Researcher: The target is gliding motility protein GldC from Saprospirales: MGNSKKNDYITLEIELDDKKMPSKINWSASGQRNEEAQSDEVKAFFLTMFDAKSRDTLEIDLWTTKMQIIEMDRFVFQSLNALTKLYIRSTNNRQLAEQMQQFVQYFGQKTEIIK

The starting minibinder is: GPKRKLSITLVFNSDDDAIEFILSIELDEEELKELVEAFEALPEDENDEDSELEVVDGKALVLRIRSKDGSLTEQQKAYIRVFANNALRVSIDL

Modeller: No experimental data stand behind these structures and outcomes; all are predictions.

Researcher: The first candidate is R4→N/L10→M, in the binder's first strand. R4 pairs backbones with target L16 and sits near the like-charged target K20, while L10 pairs with target I10.

Modeller: It ranks level with the start, which remains the template for further mutations. Both pairings persist, N4 lies against target L16 and K20, and M10 against target I10 and L47. Removing the like charge and adding packing bring no evident net gain.

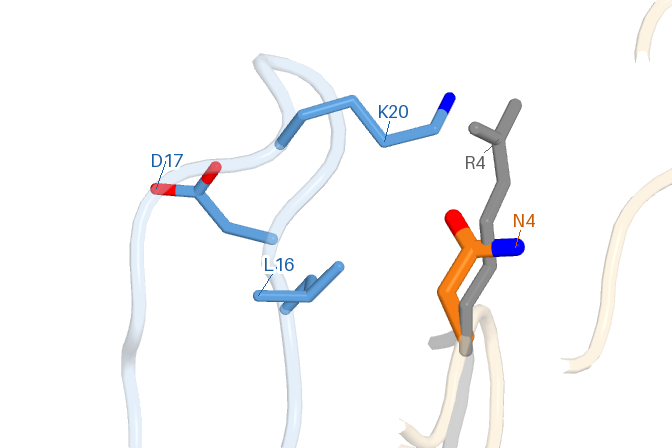
R4→N near target L16, D17 and K20, with the old side chain gray, the new one orange and target residues blue. Throughout, dashed lines are the polar contacts of just the one model drawn; the description keeps to bonds found in a majority of the models.

Researcher: What about T9→D? This first-strand threonine rests against target T11 and hydrogen-bonds to it.

Modeller: It ranks lower and is dropped. D9 keeps both interactions, so the contacts don't explain the decline.

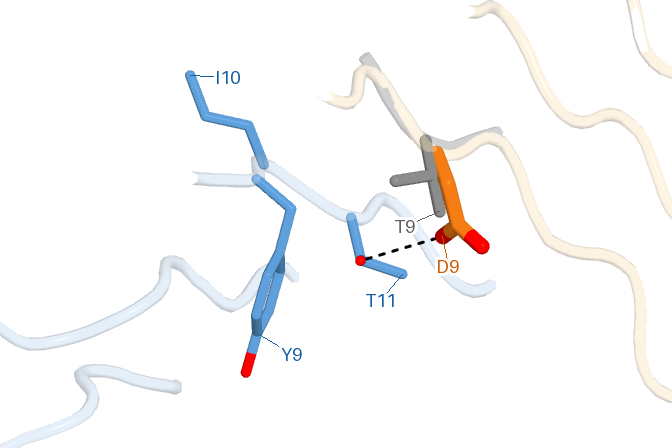
T9→D beside target Y9, I10 and T11.

Researcher: T9→L/V11→S changes that same partner of target T11, plus a valine lying against target N7.

Modeller: The calculation strongly disfavors it, and no reliable complex emerges. Losing two β-branched residues may destabilize the pairing strand, though neither mutation can be blamed individually.

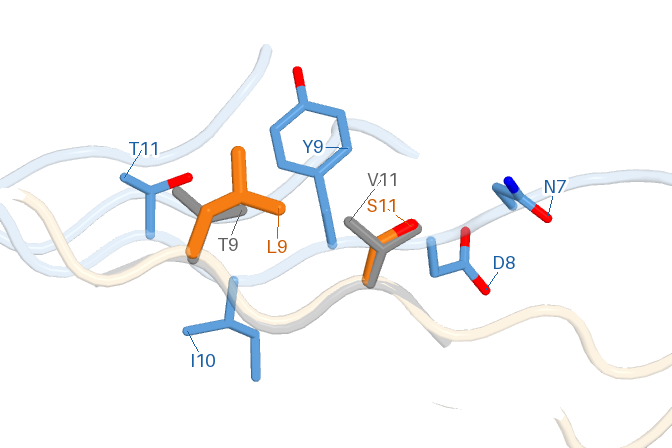
T9→L/V11→S opposite target N7 through T11.

Researcher: And F12→L/G70→V/I92→K? F12 pairs with target D8 and contacts target I10. In the binder's loops, G70 bonds to the backbone of target A52, and I92 grazes target E59 and I60.

Modeller: It comes out far behind, with the binder's placement uncertain. Lost aromatic packing, a constrained loop or the new charge could each contribute.

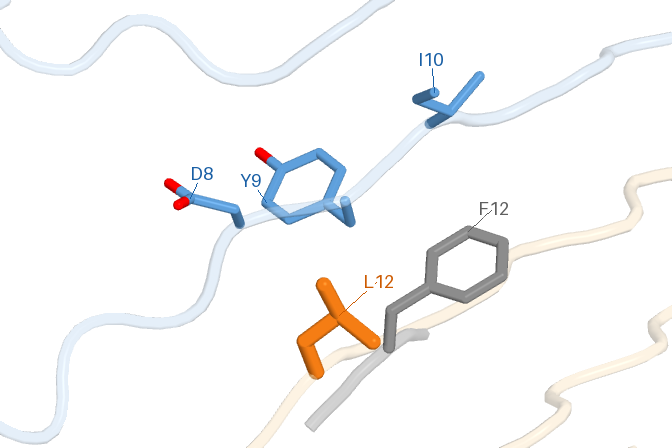
F12→L beside target D8, Y9 and I10.

Researcher: Next is K5→L/A87→V. The first-strand lysine leans on target E15, and the alanine, in the second helix, just reaches target L16.

Modeller: This ranks higher and becomes the template. L5 meets target E13, V87 brushes target L16 and K20, and binder D15 gains contact with target K5. Better packing along the interface edge may help, but the two mutations' effects can't be separated.

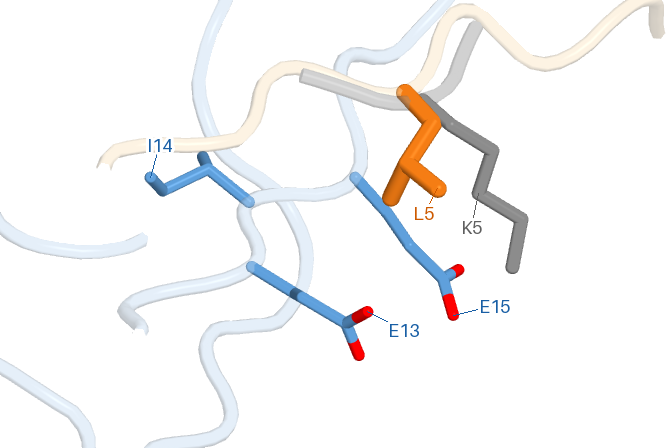
K5→L near target E13, I14 and E15.

Researcher: How does F21→Y/G70→K fare? F21, in the second strand, sits against target M49, and G70 has its backbone bond to target A52.

Modeller: It is predicted to impair binding, so the template stays. Both contacts survive, leaving the cause unclear. A hydroxyl may be unwelcome beside methionine, or the loop may prefer glycine's flexibility.

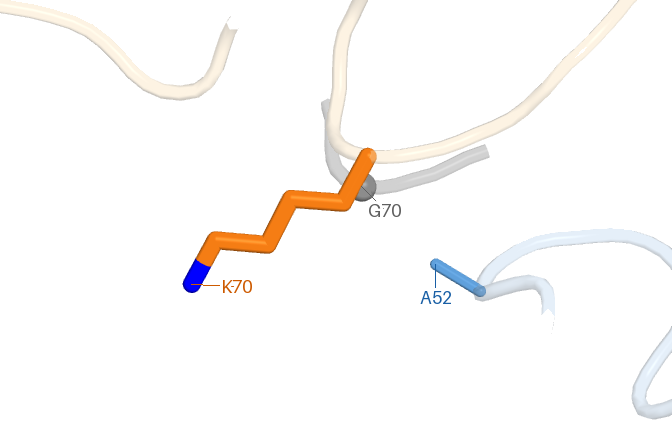
G70→K beside target A52.

Researcher: E20→D shortens a second-strand residue that has no persistent contact with the target.

Modeller: The calculation favors it, and it is carried forward. D20 makes no stable contact either, but binder N13 and the backbone of binder S14 gain hydrogen bonds to target N7, while binder L5 leaves target E13. The benefit is presumably indirect.

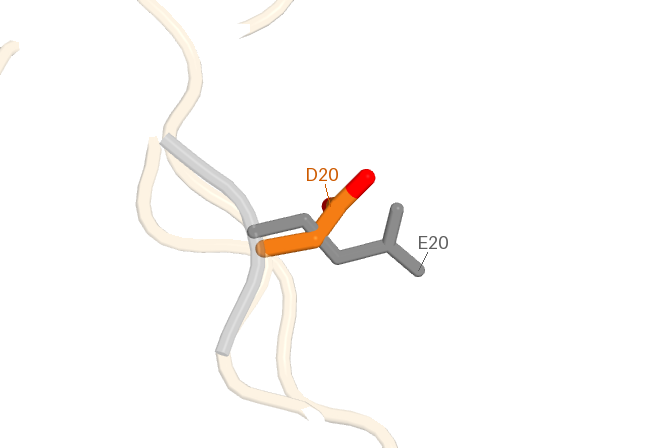
E20→D, with no target residue close enough to be drawn.

Researcher: Consider F12→V/E31→W/L72→M. F12 contacts target D8 and I10, and E31, in the first helix, skims target K20. Loop residue L72 bonds through its backbone to target D51 and rests on target L58.

Modeller: It ranks far worse and yields no trustworthy binding arrangement. Both candidates replacing binder F12 fall far behind, suggesting that its ring matters, although each carries other mutations.

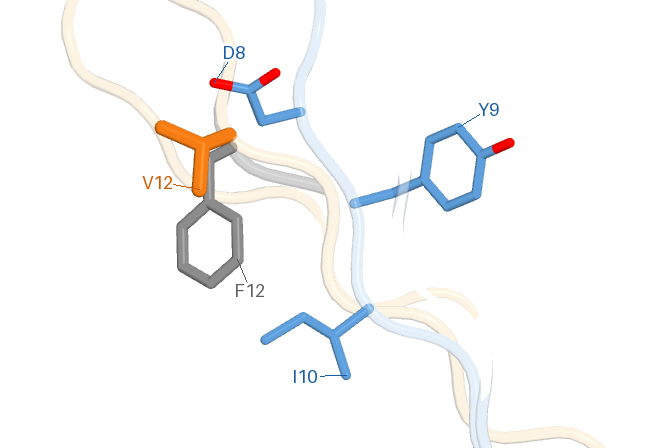
F12→V near target D8, Y9 and I10.

Researcher: What does D93→S do? This aspartate in the binder's tail has no regular target partner.

Modeller: The ranking hardly moves, and the mutation isn't kept. S93 forms a backbone hydrogen bond with target E59, perhaps worth little so near a flexible chain end.

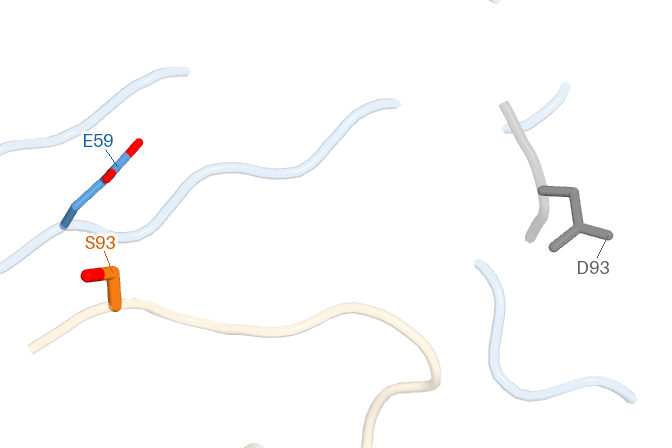
D93→S near target E59, with the old binder laid onto the new pose.

Researcher: In S7→I/K68→P, the first-strand serine lightly touches target T11, L12 and E13, while the loop lysine has no lasting contact.

Modeller: This comes out behind the template. I7 packs against target E13 and binder S14 against target K5, but binder G70 and S71 lose their hydrogen bonds to target A52 and D51. Proline may distort that loop, though its effect isn't isolated.

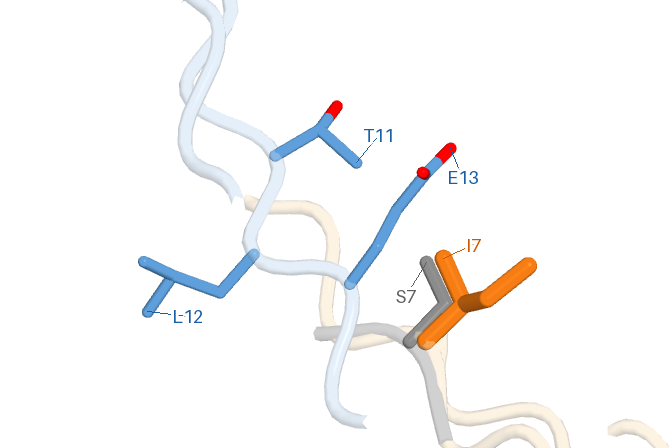
S7→I opposite target T11, L12 and E13.

Researcher: And F21→Q alone, replacing the ring that meets target M49?

Modeller: It ranks far lower. Q21 holds no consistent contact, and binder S71 loses its bond to target D51. Polar glutamine probably cannot replace phenylalanine's hydrophobic packing, which may also steady the neighbouring contacts.

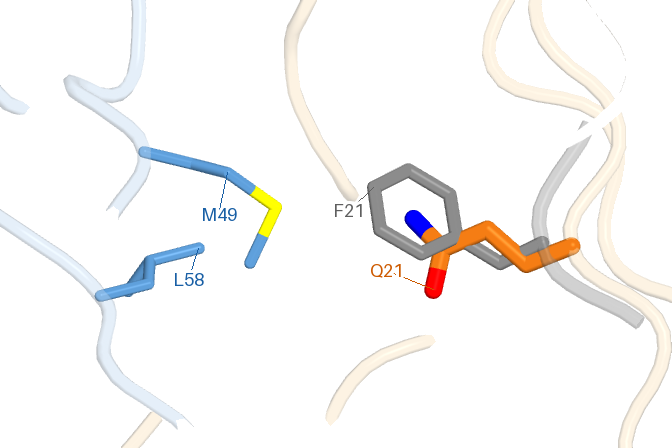
F21→Q near target M49 and L58.

Researcher: Next comes V11→I/S67→A/R89→G. V11 lies against target N7. Neither S67, in the fourth strand, nor R89, in a loop, engages the target consistently.

Modeller: The combination is predicted to improve binding and becomes the template. I11 retains target N7, A67 stays uninvolved, and G89 forms a backbone hydrogen bond with target K20. Binder L5 also regains target E13. Glycine may let the loop settle closer, but the gain belongs to the three together.

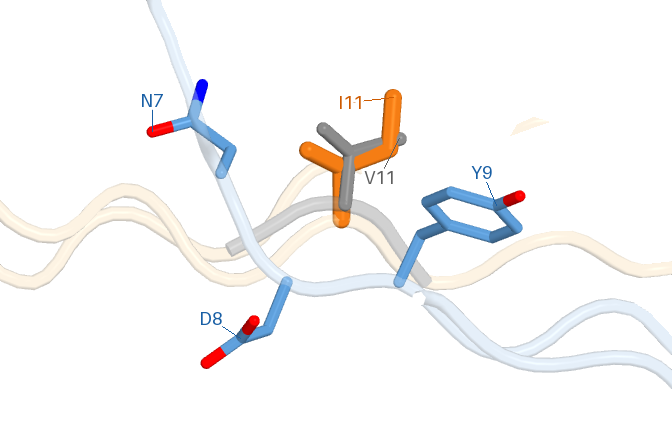
V11→I beside target N7, D8 and Y9.

Researcher: What of L10→I/D93→S? L10 pairs with target I10, and D93 now grazes target E59.

Modeller: It ranks about the same, so the template stands. The pairing holds and S93 hydrogen-bonds to target E59, while binder T9 loses its packing against target T11. Binder position 10 seems to contribute mainly through its backbone.

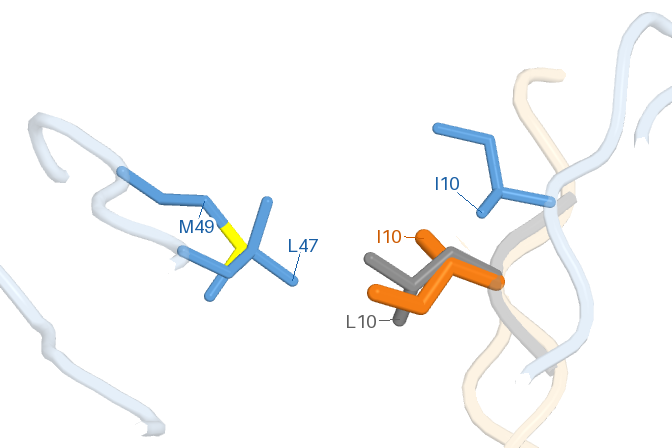
L10→I near target I10, L47 and M49.

Researcher: K3→P replaces a lysine just before the first strand that forms a salt bridge with target E15.

Modeller: The prediction is essentially unchanged, and lysine stays. P3 rests against target E15, and binder S14 loses its bond to target N7. That bond and the salt bridge both appear dispensable.

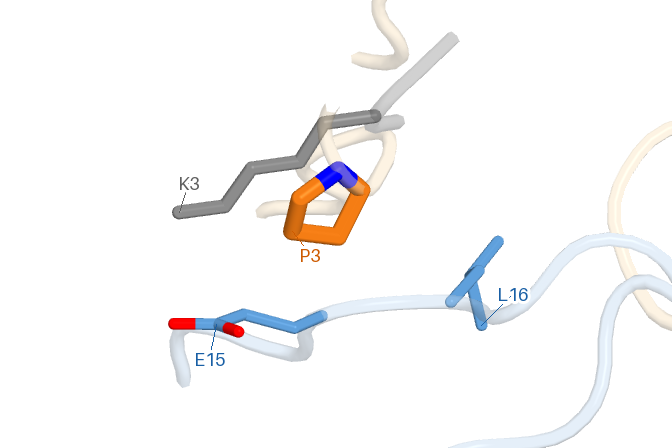
K3→P beside target E15 and L16.

Researcher: How about D93→S alone on this template, where the aspartate just brushes target E59?

Modeller: Again it comes out level and is left aside. S93 now lies against target E59, but closer contact here seems to count for little.

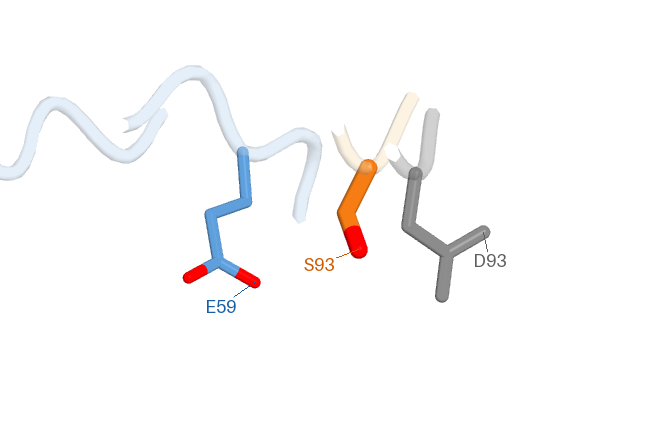
D93→S next to target E59.

Researcher: Take L72→I/N86→R. L72 has its backbone bond to target D51 and touches target L58. N86, in the second helix, makes a backbone hydrogen bond to target K20.

Modeller: The calculation shows no clear preference, so neither is adopted. Both bonds persist, plausibly because they don't need a particular binder side chain. The packing against target L58 disappears, as does a salt bridge between binder D69 and target K53.

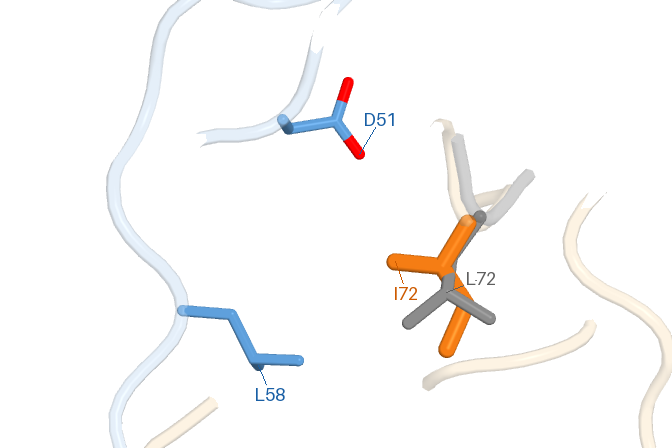
L72→I near target D51 and L58.

Researcher: What happens with T9→D on the current template? The threonine still touches and hydrogen-bonds to target T11.

Modeller: This time it ranks about equally, and threonine is retained. D9 keeps both interactions, binder F12 gains contact with target Y9, and binder S14 loses its bond to target N7. The earlier penalty apparently depends on the surrounding sequence.

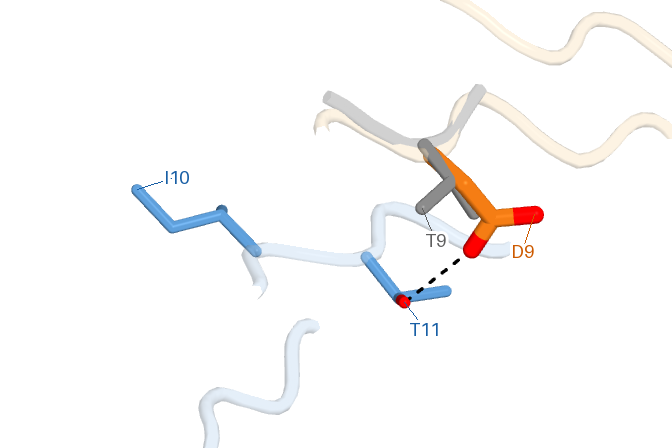
T9→D opposite target I10 and T11.

Researcher: And K77→R? This second-helix lysine only skims target S54 and D56.

Modeller: It comes out even with the template and isn't taken up. R77 forms salt bridges with target D51 and D56 and a hydrogen bond to target S54. The cost of stripping water from these groups may cancel the gain.

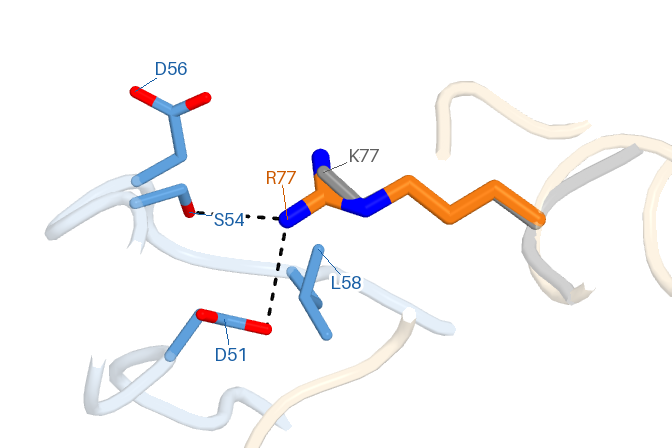
K77→R among target D51, S54, D56 and L58.

Researcher: Which design ranks best overall?

Modeller: The one carrying K5→L/V11→I/E20→D/S67→A/A87→V/R89→G. It ranks far above the start and has a confidently predicted interface: GPKRLLSITLIFNSDDDAIDFILSIELDEEELKELVEAFEALPEDENDEDSELEVVDGKALVLRIRAKDGSLTEQQKAYIRVFANNVLGVSIDL

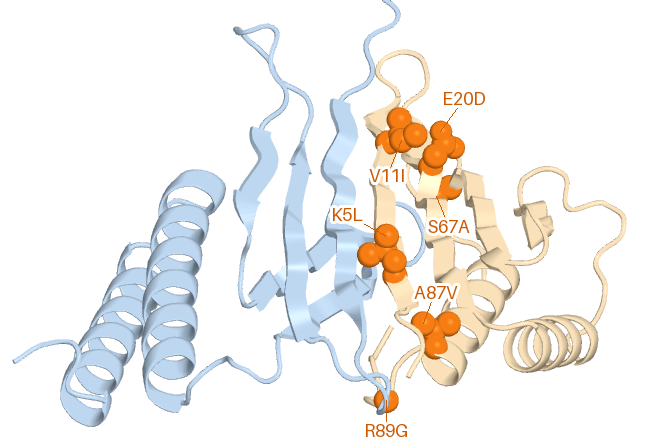
The whole final complex, with the target pale blue, the binder pale orange and side chains that differ from the start as orange spheres.

Researcher: What does this target want from a binder?

Modeller: The predictions favor a strand running antiparallel to the target's own, with binder positions 4, 6, 8, 10 and 12 pairing with target L16, I14, L12, I10 and D8. Hydrophobic side chains reinforce it: binder L6 and I8 meet target I14, and binder F12 meets target I10. Binder position 10 accepts leucine, methionine or isoleucine. The clearest side-chain preference is for binder F21 against target M49.

Two binder loops complete the modelled interface. Residues 70 to 72 hydrogen-bond to target D51 and A52. In the other, binder G89 bonds to target K20, flanked by hydrophobic binder L88 and V90, which cover target L16, L62 and M21.

The calculation disfavors polar glutamine at binder position 21. On the less certain evidence of combined mutations, it also argues against shrinking F12, removing β-branching at both 9 and 11, replacing G70 or putting proline at 68. Extra polar contacts at binder positions 77 and 93 bring no predicted advantage, so preserving the strand pairing, aromatic packing and loop geometry comes first.